Redesigning a minibinder against the recombination enhancement function protein

The target was the recombination enhancement function protein, a nuclease.

Target sequence: MRSGWRLSDIMQSIINGNRKDRCYICGRYGSMQEHHMMHGTANRRNAEHYGLKVYLCPRCHHRVHCEPGGELDLELKKLAQAEFERKWGHKEWMKVFQKNYL

Starting binder: MPLSDSEYRRRLQALIRRLGRAAEQSESREEFRRAVRRIAAEIFRLFAENGVDGGDNREEHLRAFYRNVERMYDEQ

Every structure and every change in binding described here came from computer prediction, with nothing tested at the bench.

We began with Y8A, in the binder's first helix, where the tyrosine lay against the target's R45. This mutation was predicted to diminish binding, so the starting design remained the template, the best design so far and the basis for the next variant. The model could not place the variant reliably. Alanine probably offered too little surface to the long arginine side chain.

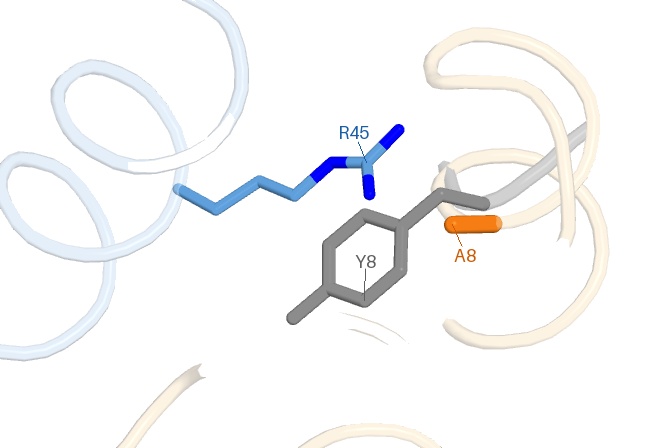
Y8A overlaid on the template's pose near target R45, with the old side chain gray, the new one orange and target residues blue. The close-ups each come from a single predicted structure, whose polar contacts are dashed; some don't hold up in repeat predictions, and the text doesn't count them.

Y8N replaced the same ring beside target R45 with a small polar amide. It came out behind in the prediction, with no dependable pose. Hydrogen-bonding groups alone apparently could not stand in for a broad aromatic face.

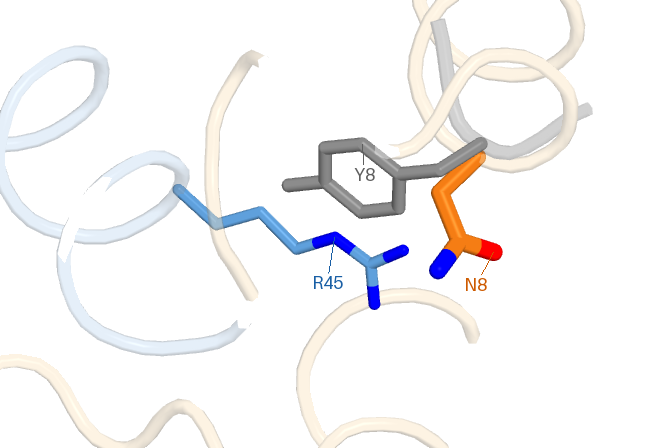
Y8N overlaid on the template's pose, beside target R45.

With Y8P, that tyrosine against target R45 became a proline. The modelled interface deteriorated, and the binder's position was uncertain. Proline can disturb a helix, but the simplest reading of all three substitutions was that the ring mattered.

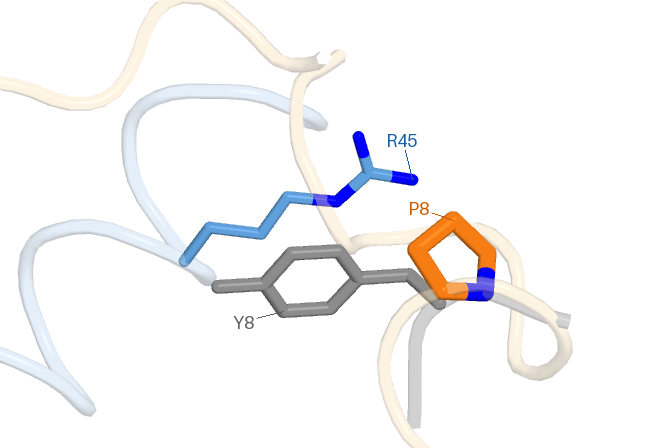
Y8P and target R45, shown on the template's pose.

L3F changed a loop residue near the binder's N-terminus, whose backbone hydrogen-bonded to target R45. Predicted binding stayed about the same, and we kept the template. Phenylalanine made the same bond, as one might expect of a main-chain contact.

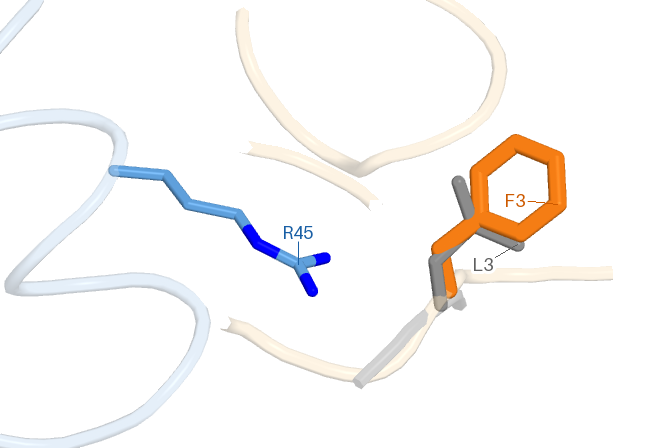
L3F next to target R45.

The next variant combined D53E, E60Q and E75R. The binder's D53, in the loop after the second helix, made backbone hydrogen bonds with target N46 and Y50. In the third helix, E60 grazed target W88 and E75 rested on target W5. The prediction was essentially level, and the template stood. E53 lost the Y50 bond but reached target K95 and V96, while Q60 stayed peripheral and R75 still met W5. Gains and losses may have cancelled.

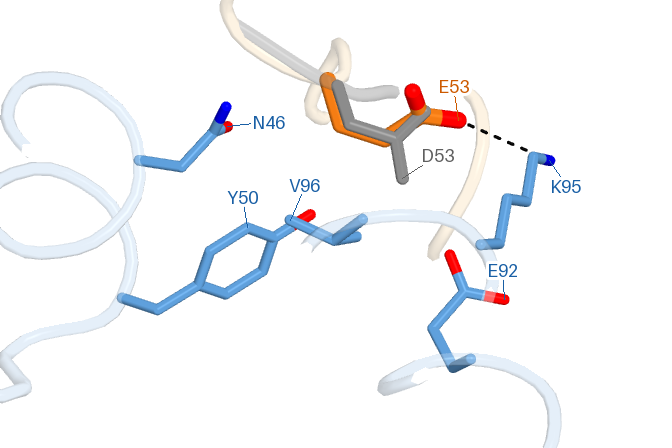
D53E among target N46, Y50, E92, K95 and V96.

L3E and Y8E put acids at two positions touching target R45, one through its backbone and one through its ring. The pair was predicted to diminish binding and gave no trustworthy pose. Negative charge near an arginine sounds attractive, but losing the tyrosine may again have been enough to explain the result.

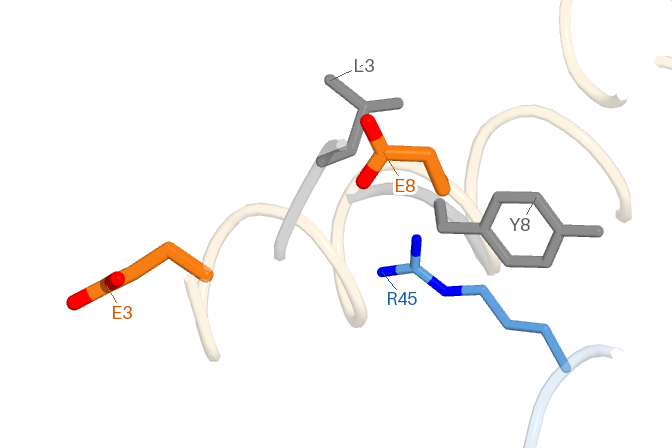
Y8E and L3E overlaid on the template's pose around target R45.

Then came I16V with F47M. The first-helix isoleucine nestled among target W5, R6, L7 and I10, and the second-helix phenylalanine met target M11 and H49. The modelled interface held steady, and neither mutation was adopted. Both new residues kept the same partners, suggesting some tolerance for other hydrophobic shapes.

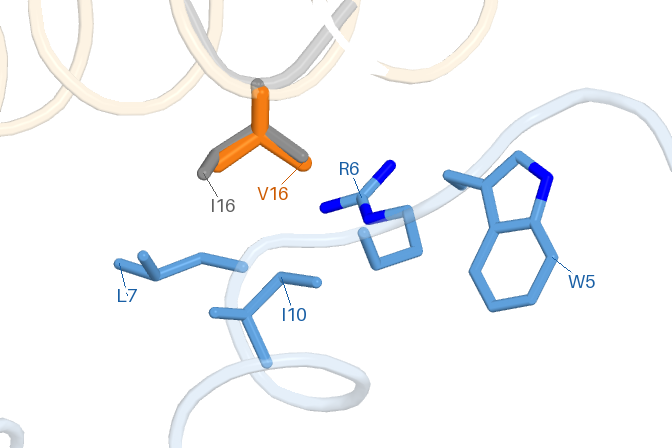
I16V with target W5, R6, L7 and I10.

R17L, G55H and N68F were tried together. The binder's R17 only brushed target W5, and its loop residue G55 brushed target E92. N68, in the third helix, lay against target I10 and hydrogen-bonded to its backbone. This variant came out behind in the prediction, without a reliable pose. Phenylalanine could not have supplied that hydrogen bond, though any of the three mutations might have been responsible.

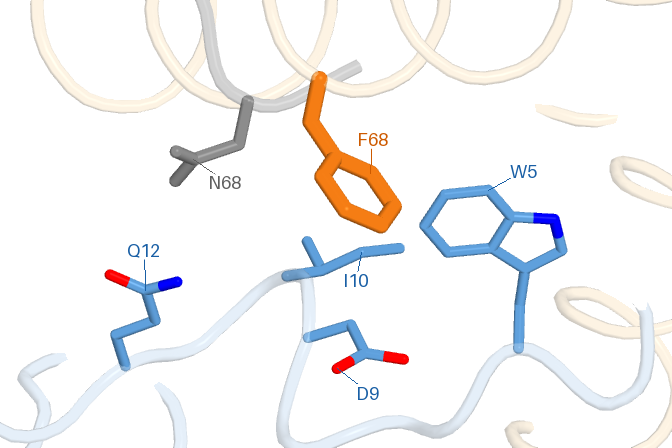
N68F with target W5, D9, I10 and Q12.

Another variant joined Y8A to D56E and F65L. Besides the tyrosine on target R45, this altered a loop aspartate that formed a salt bridge with target K95 and a backbone hydrogen bond with the like-charged target E92, and a third-helix ring against target I10. The modelled interface deteriorated and the pose was unresolved. Since Y8A had done that alone, we learned little about the other two.

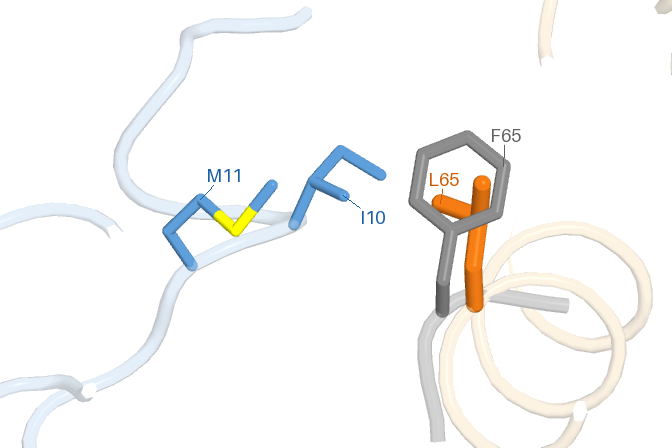
F65L overlaid on the template's pose, near target I10 and M11.

R17D reversed the charge of the first-helix arginine that skimmed target W5. It was predicted to boost binding greatly, and became the template. The aspartate lay against target R2 and hydrogen-bonded to both the side chain and backbone of target S3. The binder's L19 and A23 now met target W5, and its R21 bonded to the backbone of target M1. Meanwhile, binder D5 and N50 lost polar contacts with target R45, and binder Q13 lost its bond to target L7. A short acid probably suited the target's arginine-bearing N-terminal segment much better than another positive charge, letting it settle along the helix.

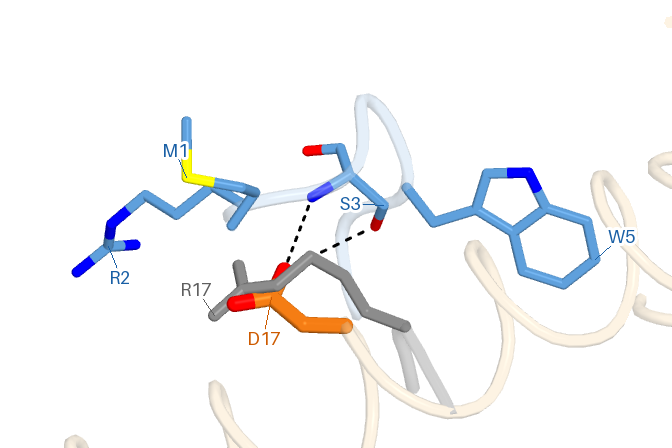
R17D with target M1, R2, S3 and W5.

N57H altered a loop residue resting on target W88. The prediction hardly moved, so the template was retained. Histidine added contact with target E92, but binder D17 lost touch with target R2 and binder H61 lost a hydrogen bond to target H49, perhaps offsetting the gain.

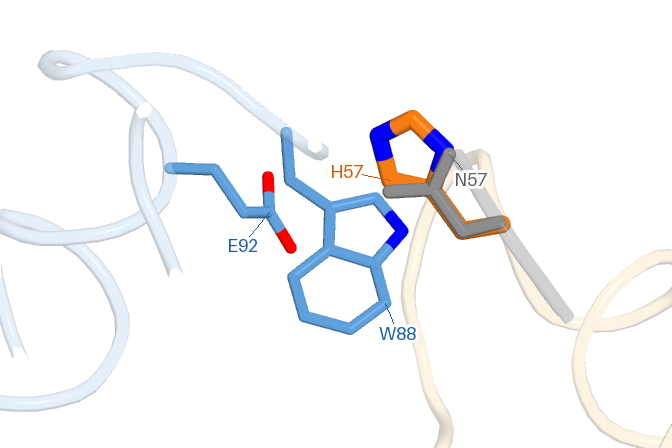
N57H beside target W88 and E92.

A23M and V52R enlarged two residues, the first-helix alanine against target W5 and the loop valine against target R45 and H49. The variant came out far behind in the prediction, and could not be docked with confidence. Methionine may have crowded the tryptophan, or arginine may have been repelled by R45. This variant could not separate the two.

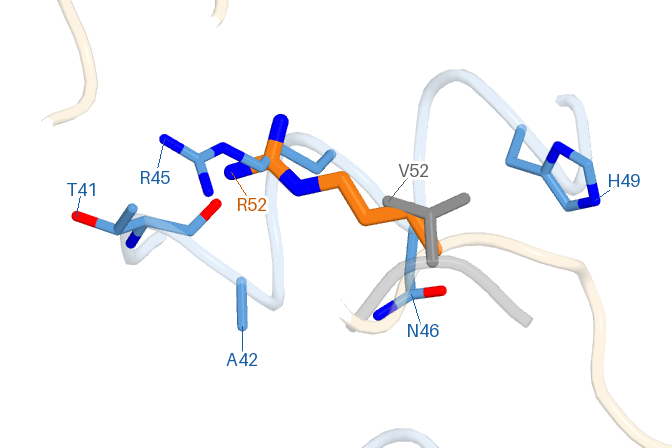
V52R overlaid on the template's pose, with target T41, A42, R45, N46 and H49.

G54I added a branched side chain to the same loop, where glycine had only fleeting contact with target H49, Y50 and E92. The modelled interface improved, and this variant took over as the template. Isoleucine sat against H49, plausibly covering surface that glycine left bare, although binder R21 lost its bond to target M1.

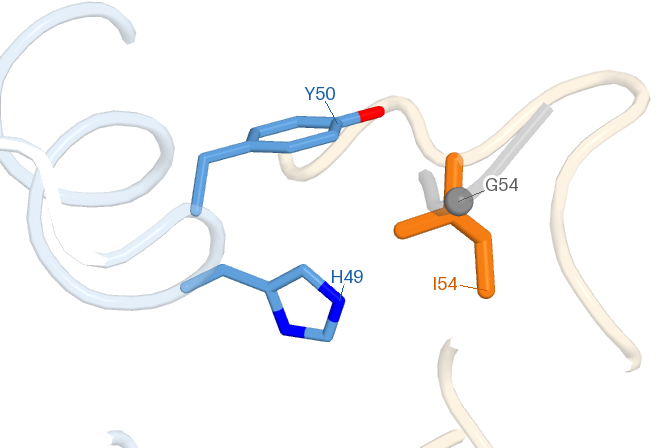
G54I near target H49 and Y50.

Next were Q13M, V69Y and M72V. The binder's Q13 hydrogen-bonded to the backbone of target W5. In the third helix, V69 and M72 both touched target W5 and I10, with M72 also reaching target D9. Together the mutations were predicted to diminish binding sharply, leaving no credible pose. Removing a hydrogen bond while reshaping the hydrophobic contacts probably asked too much of this patch.

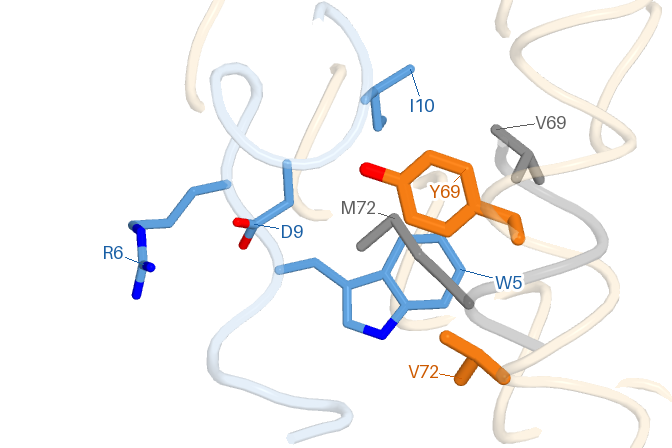
M72V and V69Y overlaid on the template's pose, with target W5, R6, D9 and I10.

V69A alone trimmed the valine that touched target W5 and I10. It came out behind in the prediction and was dropped. Alanine lost I10 and scarcely reached W5, and a new contact between binder D53 and target K95 did not compensate. The valine's bulk seemed to fill useful space.

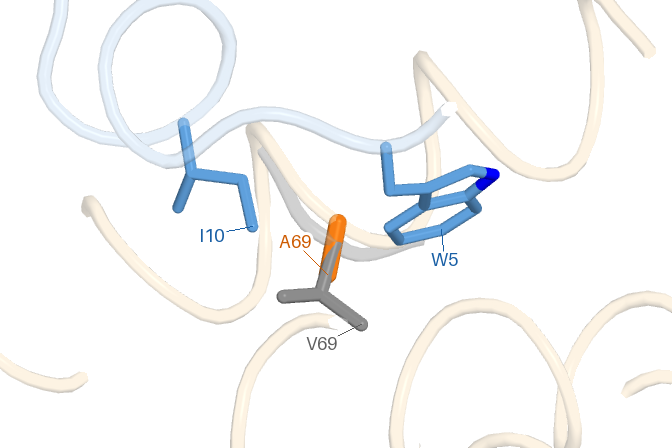
V69A with target W5 and I10.

N68Y replaced the asparagine that touched target I10 and bonded to its backbone. The modelled interface deteriorated badly, with no settled pose. Both aromatic replacements here had now appeared in losing variants, suggesting that the site needed a compact hydrogen-bonding group.

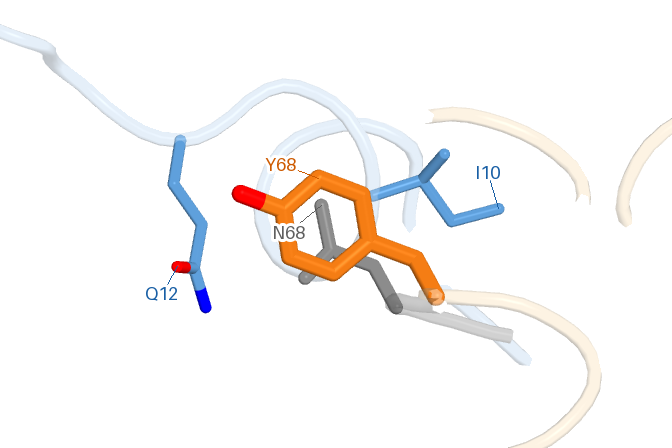
N68Y near target I10 and Q12.

D53H was paired with Y73R. The loop aspartate made backbone hydrogen bonds with target N46 and Y50 and by now touched target V96, while the third-helix tyrosine was at the fringe of target W5. The pair was predicted to boost binding, and both entered the template. H53 kept those contacts and added target K95, R73 remained marginal, and binder F47 shifted from target M11 to L7. Removing an acid near target E92 may have helped, which would fit the lack of gain in the earlier variant carrying D53E, but neither mutation was tested alone.

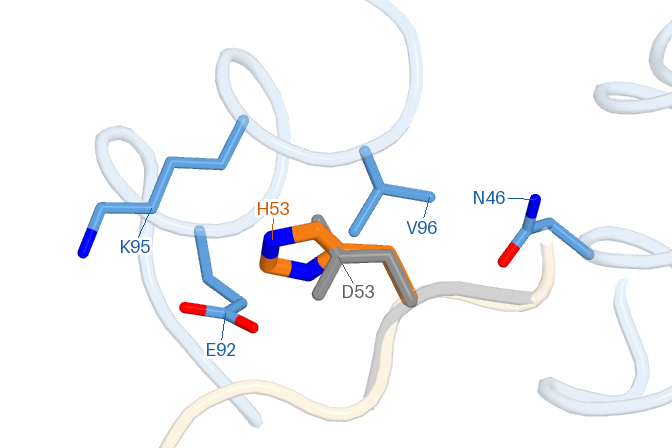
D53H with target N46, E92, K95 and V96.

S4P, I16V and F47E came as a set. The binder's S4, in its N-terminal loop, lightly touched target R45. Its I16 sat among target W5, R6, L7 and I10, and its F47 lay against target L7 and H49. This variant came out ahead in the prediction, and all three were kept. P4 stayed marginal, V16 lost I10, and E47 gave up L7 but hydrogen-bonded to H49. Binder V52 also gained contact with target N46, and binder H53 bonded to target E92. The new polar contacts offered a plausible explanation, though no single mutation could be credited.

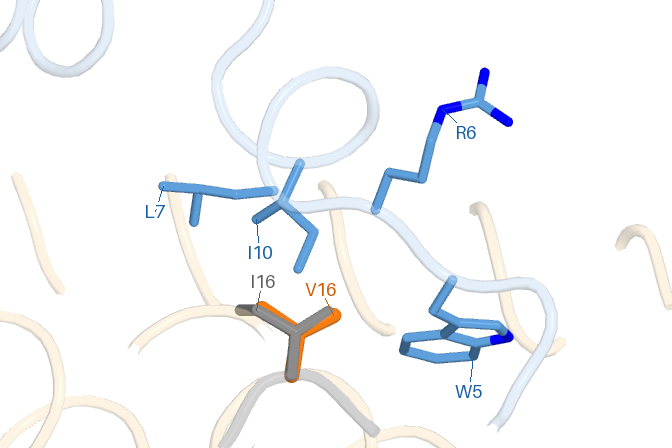
I16V against target W5, R6, L7 and I10.

That variant was the best overall, far ahead of the start and with a confidently predicted interface. It carried S4P, I16V, R17D, F47E, D53H, G54I and Y73R.

Final binder: MPLPDSEYRRRLQALVDRLGRAAEQSESREEFRRAVRRIAAEIFRLEAENGVHIGDNREEHLRAFYRNVERMRDEQ

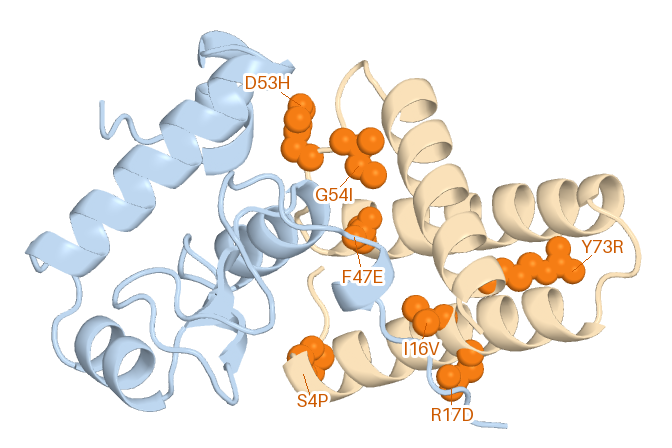
The final complex, with the target pale blue, the binder pale orange and side chains that differ from the start as orange spheres.

So what did this target want? Along its N-terminal segment, the predictions favored a short acid at binder position 17, facing target R2 and S3. Around target W5, L7 and I10, they favored closely fitted hydrophobic residues, including valine or isoleucine at binder position 16 and valine at 69, with asparagine at 68 bonding to the target's backbone.

On the target's helical surface, they favored tyrosine at binder position 8 against R45 and isoleucine at 54 against H49. With less certainty, they also favored glutamate at 47 for target H49, and histidine at 53 near target E92, K95 and V96. The changes to avoid were stripping the ring from binder position 8, shrinking 69 and placing an aromatic at 68. The predictions also argued against enlarging 23 and 52 together, or reworking 13, 69 and 72 at once.